# Interface substitutions in a minibinder against RimM

The target is the PRC barrel domain of ribosome maturation factor RimM from Prosthecochloris aestuarii.

Target sequence: PPDTAYIHDLVGLRVLDEDCREIGVIRDVLKLPAHEVYEIAAGDKIVLVPAIEEFVVETDLEKGEMTIRRFDEF

Starting binder sequence: MSKEEKLKKLKKRLKKLKKKLKLIKKLLKNSQENFIKRTYMFVFIKEGPSEEDIEDFLESSRFRIKYINFLKELIEVLKEQIEETKEEIEELEQ

Predicted complex (target, then binder):
Amino acid sequence: PPDTAYIHDLVGLRVLDEDCREIGVIRDVLKLPAHEVYEIAAGDKIVLVPAIEEFVVETDLEKGEMTIRRFDEF
Amino acid sequence: MSKEEKLKKLKKRLKKLKKKLKLIKKLLKNSQENFIKRTYMFVFIKEGPSEEDIEDFLESSRFRIKYINFLKELIEVLKEQIEETKEEIEELEQ
């Protein structure tokens, strides 16, 4: 499981769609047995995304960005 | 850690878990309603869909179904964690 420092690095990341448009920010990270779940604040909405390739394209901690696949369909 | 401190932490955790469960149930309901609405619009309203339109619809539908199943799974996990937390509280309050 990820340690607390890694989770703190993820909270606050900018979330982008596949066209590099900024959609929201990671507000929380939930730890499940099989994978992590990203809680994303997108305007007035909260969306939950599992940390698997079908939903998460890339996580770039140096740029502070995470790209989500098909975000408009959540 | 004292018994009283453990109980306080467990009750705070239980409250947080219940709050997240309520949120996720709402997200599931919204996701299911959006899926039904989108399916209705495509099947009954859209006129003359191309072969490409049909393939895009099916791919989007597969994605939405996977997400709905994910939310259902998450709800079950949270229910289990809530029950476990309740049991820990009951054991300490005896």
């Amino acid at each position: 499981p990820p340690d607390t420092a890694y989770i703190h690095d993820l909270v606050g990341l900018r979330v982008l769609d596949e066209d590099c448009r900024e959609i929201g920010v990671i507000r929380d990270v939930l730890k499940l047995p099989a994978h992590e779940v990203y809680e994303i604040a997108a305007g007035d909405k909260i969306v939950l995304v599992p940390a698997i390739e079908e939903f998460v394209v890339e996580t770039d901690l140096e740029k502070g960005e995470m790209t989500i696949r098909r975000f408009d369909e959540f | 850690m004292s018994k009283e401190e453990k109980l306080k932490k467990l009750k705070k955790r239980l409250k947080k878990l219940k709050k997240k469960l309520k949120l996720i149930k709402k997200l599931l309901k919204n996701s299911q309603e959006n899926f039904i609405k989108r399916t209705y619009m495509f099947v009954f309203i859209k006129e003359g869909p191309s072969e490409e339109d049909i393939e895009d619809f099916l791919e989007s539908s597969r994605f939405r179904i996977k997400y709905i199943n994910f939310l259902k799974e998450l709800i079950e996990v949270l229910k289990e964690q809530i029950e476990e937390t309740k049991e820990e509280i009951e054991e300490l309050e005896q």

All structures and binding changes described here are computational predictions, not experimental observations.

## The central stretch of helix 2

The first mutant, F63Q+F70E, replaces two aromatic binder residues: F63, which rests against target F55, R70, E73 and F74, and F70, which covers target V37, L48 and P50. As a result, predicted affinity decreases sharply. No reliable bound structure emerges, probably because polar side chains suit these largely nonpolar surfaces poorly, although the two effects cannot be separated.

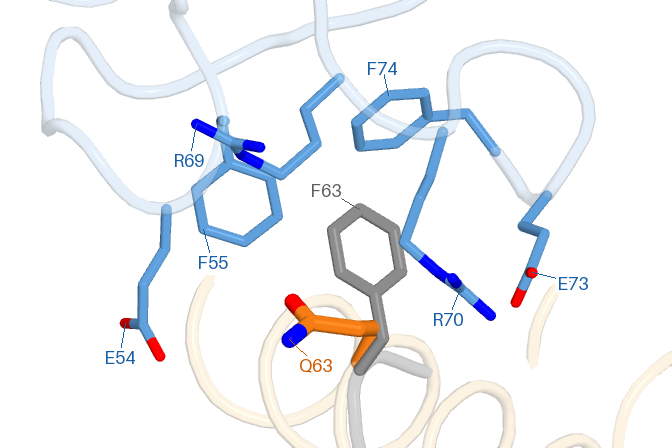
F63Q, laid onto the parent's pose, near target E54, F55, R69, R70, E73 and F74 (old side chain gray, new orange, target blue). Here and below, any dashes link polar atoms that lie close in one sampled model; some don't hold up in repeat predictions, and the text doesn't count them.

R64H+Y67V alters R64, salt-bridged to target E73, and Y67, which hydrogen-bonds to the target's L48 backbone and lies against L48, F55 and F74. The predicted effect on binding is strongly negative. The pose is unresolved, but valine lacks both ring and hydroxyl, and mostly neutral histidine is unlikely to keep the salt bridge.

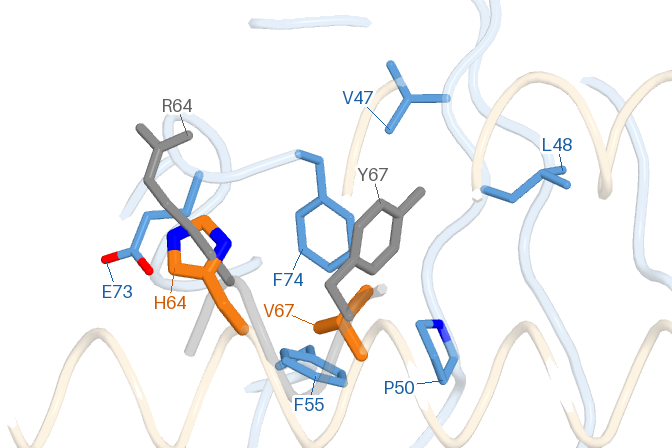
R64H+Y67V near target V47, L48, P50, F55, E73 and F74.

F63E+V77W changes the ring beside target F55 and F74, along with a valine that grazes target L32. Given this pair, modelled binding drops steeply. The binder cannot be placed reliably, perhaps because of a carboxylate among aromatic residues or the bulk of tryptophan.

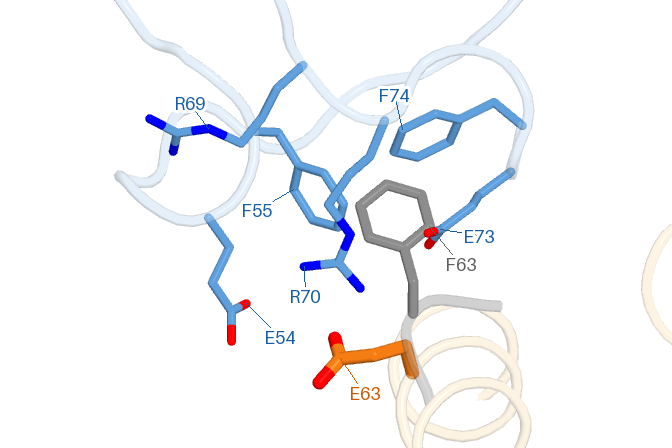
F63E near target E54, F55, R69, R70, E73 and F74.

S60R+Y67F replaces the residues hydrogen-bonded to target E73 and the target L48 backbone, respectively. When its binding is modelled, the call is unfavorable. The new contacts are uncertain, and the loss of either hydroxyl could contribute.

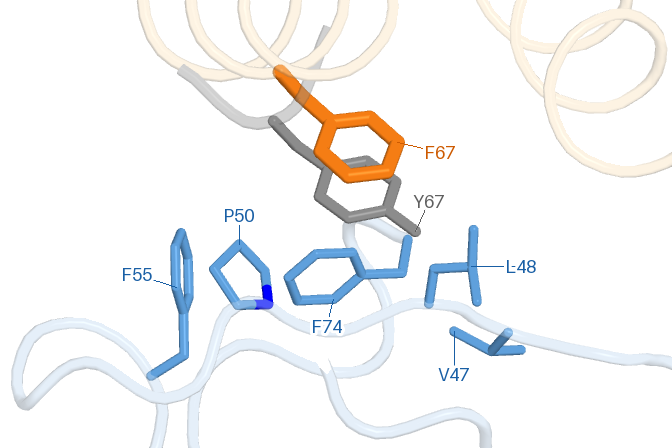
Y67F near target V47, L48, P50, F55 and F74.

## The edge of helix 1

K16R exchanges a lysine that only brushes target D28. In predicted binding, this mutant parallels the parent sequence, and it is not retained. R16 forms a salt bridge with D28, but such a peripheral ion pair may add little.

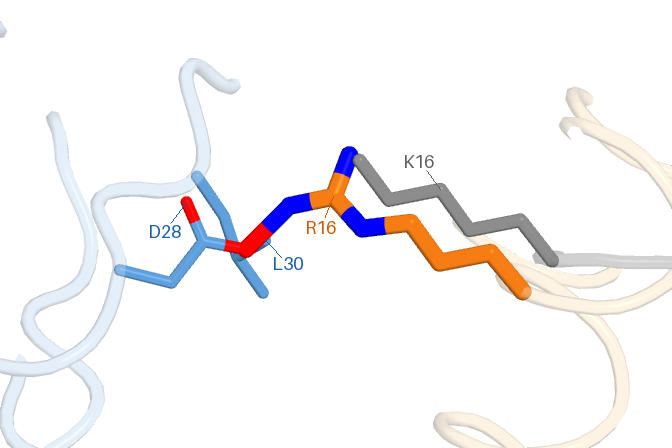
K16R near target D28 and L30.

## Binder position 67 and its neighbors

R64Y+Y67M again replaces the binder's partners for target E73 and the L48 backbone. With these substitutions, computed affinity decreases greatly. No dependable pose results, plausibly because tyrosine cannot supply the charge, nor methionine the hydroxyl.

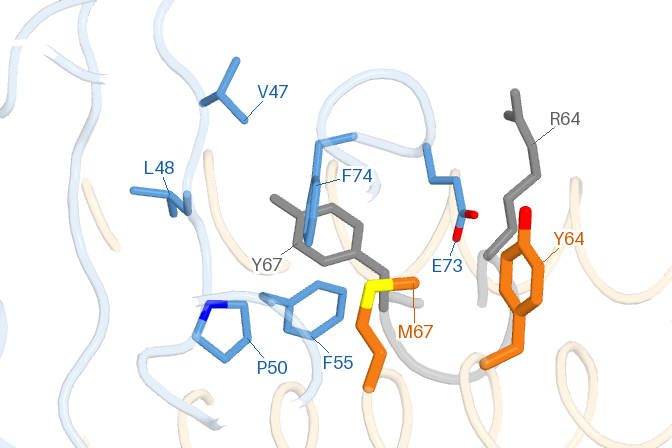
R64Y+Y67M near target V47, L48, P50, F55, E73 and F74.

K66N+Y67W changes the lysine paired with target E54 and enlarges the ring beside target L48, F55 and F74. Its expected effect on binding is very negative. The complex is poorly defined; asparagine cannot form the salt bridge, and an indole may not fit the tyrosine's place.

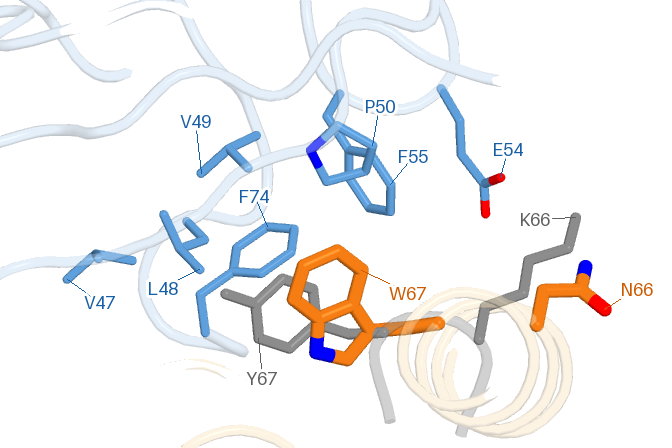
K66N+Y67W near target V47, L48, V49, P50, E54, F55 and F74.

K66R+Y67F keeps a positive charge opposite target E54 and a ring at the position facing target L48. Predicted binding drops, and the pose is uncertain. Both Y67F mutants fare worse than the parent sequence, which suggests, without isolating it, a role for the backbone hydrogen bond.

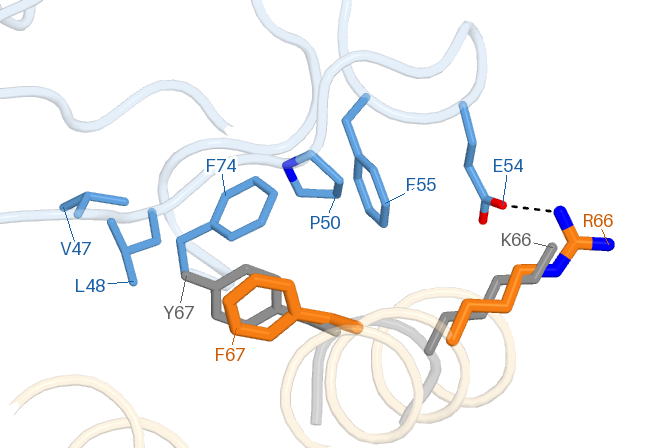
K66R+Y67F near target V47, L48, P50, E54, F55 and F74.

K16R+F70I combines the substitution near target D28 with replacement of the ring over target V37, L48 and P50. Evaluated computationally for binding, the pair is favorable and becomes the parent sequence.

R16 makes no persistent contact, and I70 keeps only P50. Binder L71 now meets target L48, while binder L23 leaves target I46 and Y67 leaves target F55. Binder K20 and E59 approach like charges at target R27 and E54. Since K16R alone is neutral, F70I probably drives the gain, perhaps because a smaller hydrophobe lets the helix settle differently.

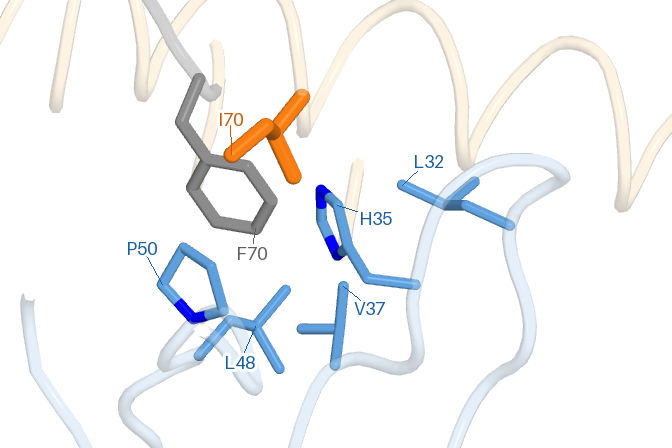
F70I near target L32, H35, V37, L48 and P50.

## Helix 2 opposite target L32

L74Y+V77E replaces a leucine nestled among target L30, L32 and V37 and a valine skimming target K31 and L32. In modelled binding, the mutant falls far short of the parent sequence. Its placement is unreliable, and added bulk or polarity may disturb this aliphatic patch.

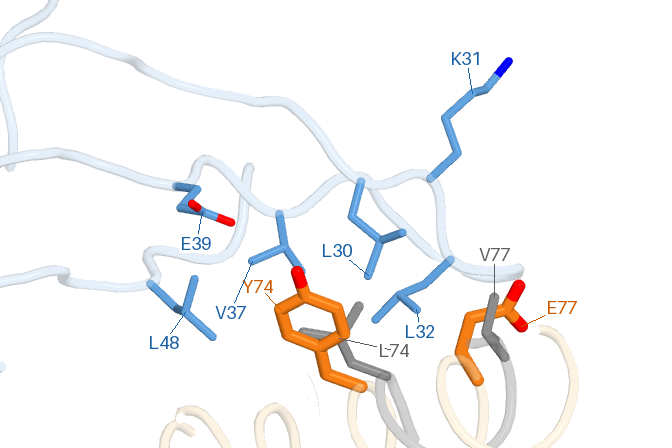
L74Y+V77E near target L30, K31, L32, V37, E39 and L48.

R64K+L74H alters the same leucine and an arginine now only lightly touching target E73. As a result, expected affinity decreases sharply, with no trustworthy pose. Lysine preserves the charge, so a polar histidine among nonpolar residues is a plausible but unproven cause.

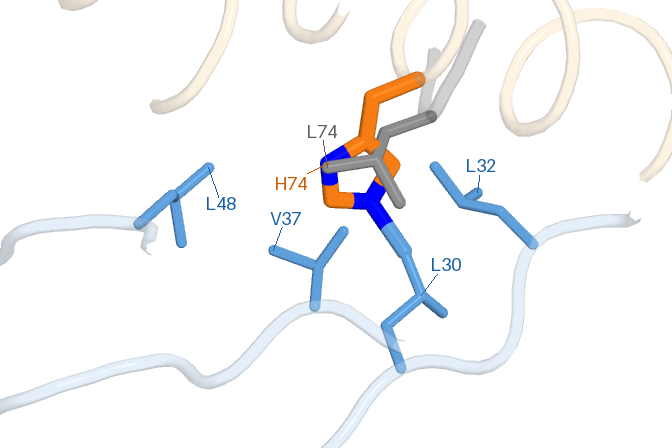
L74H near target L30, L32, V37 and L48.

E73L+L74Y changes the binder's own E73, which leans on target L32, and the leucine against target L30, L32 and V37. The computed effect on binding is strongly negative. The geometry is again unresolved, but these three mutants all put a polar ring at position 74, suggesting that the patch prefers leucine.

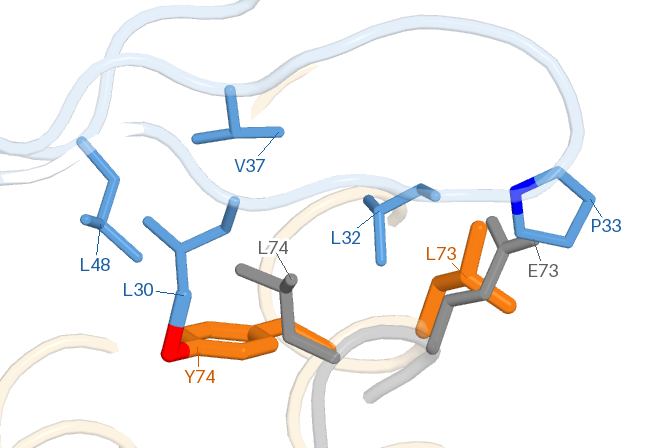
Binder E73L+L74Y near target L30, L32, P33, V37 and L48.

## Helix 2 opposite target F55 and P50

F63I replaces the ring that now contacts target F55, E73 and F74. Given this substitution, predicted binding rises markedly, and the mutant becomes the parent sequence.

I63 sits against target F55, R70 and F74. Binder L23 and Y67 regain target I46 and F55, respectively, and K66 reaches target I52. Binder E59 loses both its proximity to the like-charged target E54 and its salt bridge with target R70. A compact hydrophobe seems to allow closer packing across the interface.

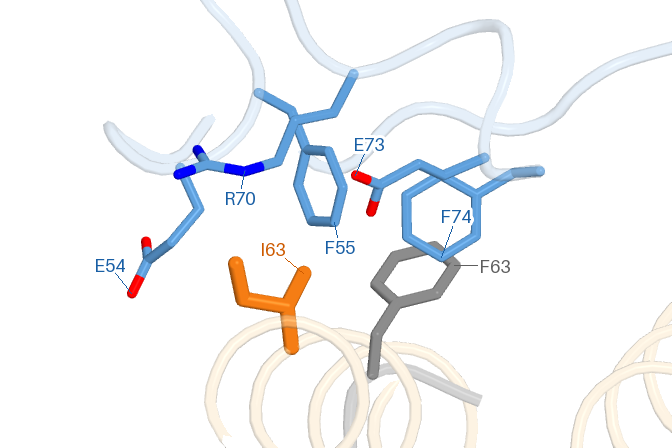
F63I near target E54, F55, R70, E73 and F74.

I63V shortens the side chain against target F55, R70 and F74 by one carbon. The call on its modelled binding is neutral, and I63 stays. V63 trades target F74 for E54, and binder E59 recovers its bridge to target R70. The site apparently accepts either β-branched hydrophobe.

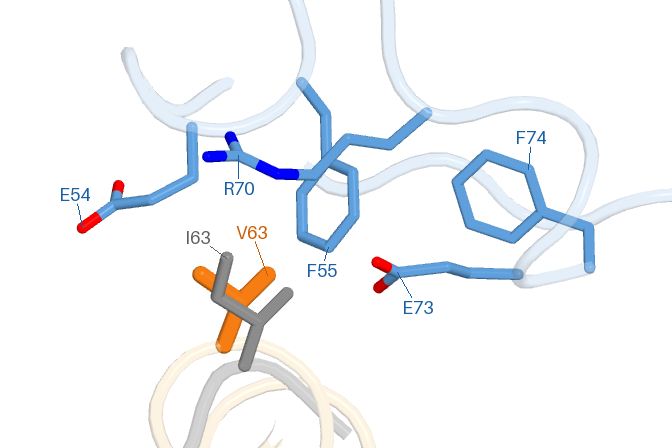
I63V near target E54, F55, R70, E73 and F74.

K66Y replaces a lysine that lies along target I52 and pairs with target E54. The mutant's predicted binding underperforms that of the parent sequence. Y66 touches target P50, I52 and F55 but forms no salt bridge. Binder I63, R64 and Y67 lose contacts with target F74, the E73 backbone and P50, respectively. These losses likely outweigh new polar links from binder E59 and S60 to target R70 and E73.

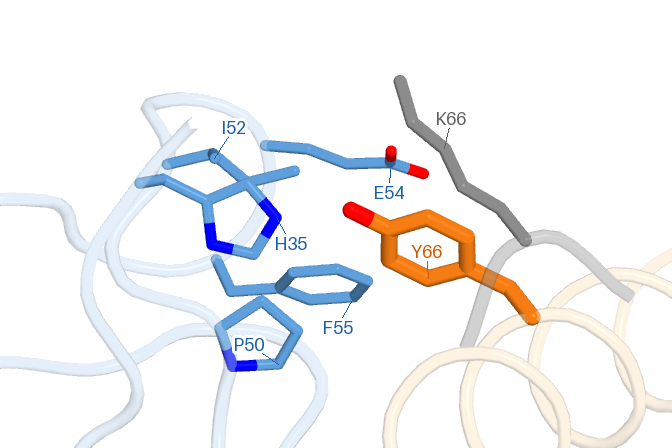
K66Y near target H35, P50, I52, E54 and F55.

I70Y+L74F places rings where isoleucine meets target H35 and P50 and leucine meets target L30, L32 and V37. In consequence, computed affinity decreases greatly. No convincing pose is found, but crowding would fit the earlier results at both positions.

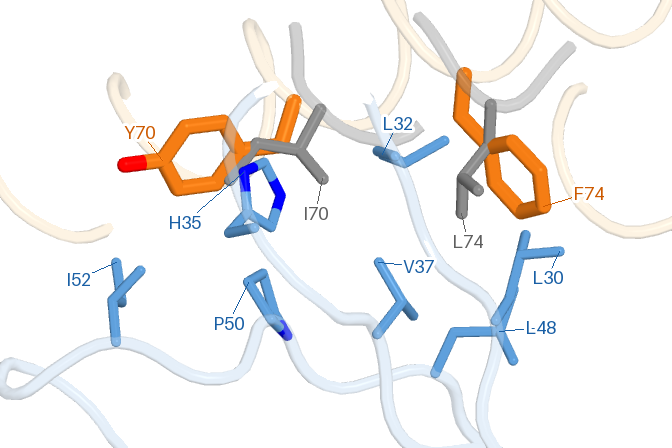
I70Y+L74F near target L30, L32, H35, V37, L48, P50 and I52.

## Helix 1 opposite target L48

I24V+L27I reshapes two binder residues that both rest on target L48. The predicted effect on binding is positive, and both substitutions are kept. V24 and I27 still touch L48, while binder R64 gains a salt bridge with target E73 and I63 loses target F74. The local contacts do not explain the gain, and neither substitution can be credited alone.

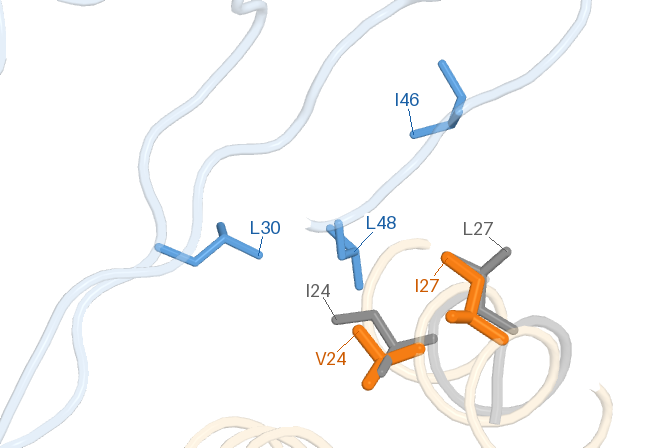
I24V+L27I near target L30, I46 and L48.

## The complete interface

The best design overall carries K16R+I24V+L27I+F63I+F70I. Its interface is modelled with confidence, and its predicted binding is far better than that of the starting sequence.

Final sequence: MSKEEKLKKLKKRLKRLKKKLKLVKKILKNSQENFIKRTYMFVFIKEGPSEEDIEDFLESSRIRIKYINILKELIEVLKEQIEETKEEIEELEQ

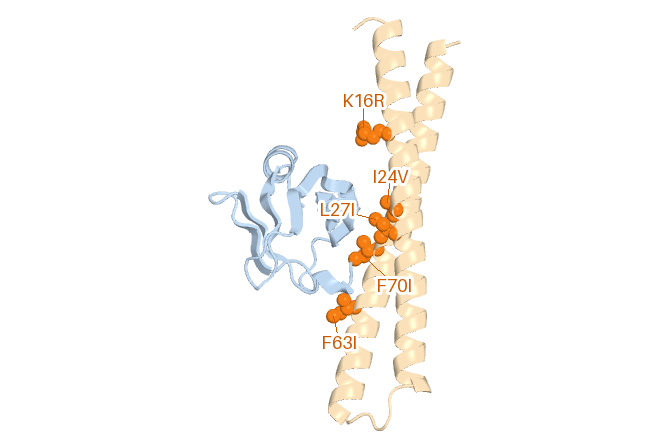
The final complex, with the target pale blue, the binder pale orange and side chains that differ from the start as orange spheres.

The predictions favor compact aliphatic side chains along binder helix 2: isoleucine or valine at 63 against target F55, isoleucine at 70 against target P50, and leucine at 74 against target L30, L32 and V37. Binder V24, I27 and L71 surround target L48, and L23 covers target I46. The favored aromatic residue is Y67, which combines ring packing with a hydrogen bond to the target's L48 backbone.

Around this core, the best model pairs positive binder residues with target acids: K20 with D28 and E39, R64 with E73, and K66 with E54. The predictions disfavor phenylalanine at binder position 63 and tyrosine in place of K66. On the less direct evidence of paired substitutions, they also argue against polar residues at 63 or 70, rings at 70 or 74, and replacing Y67.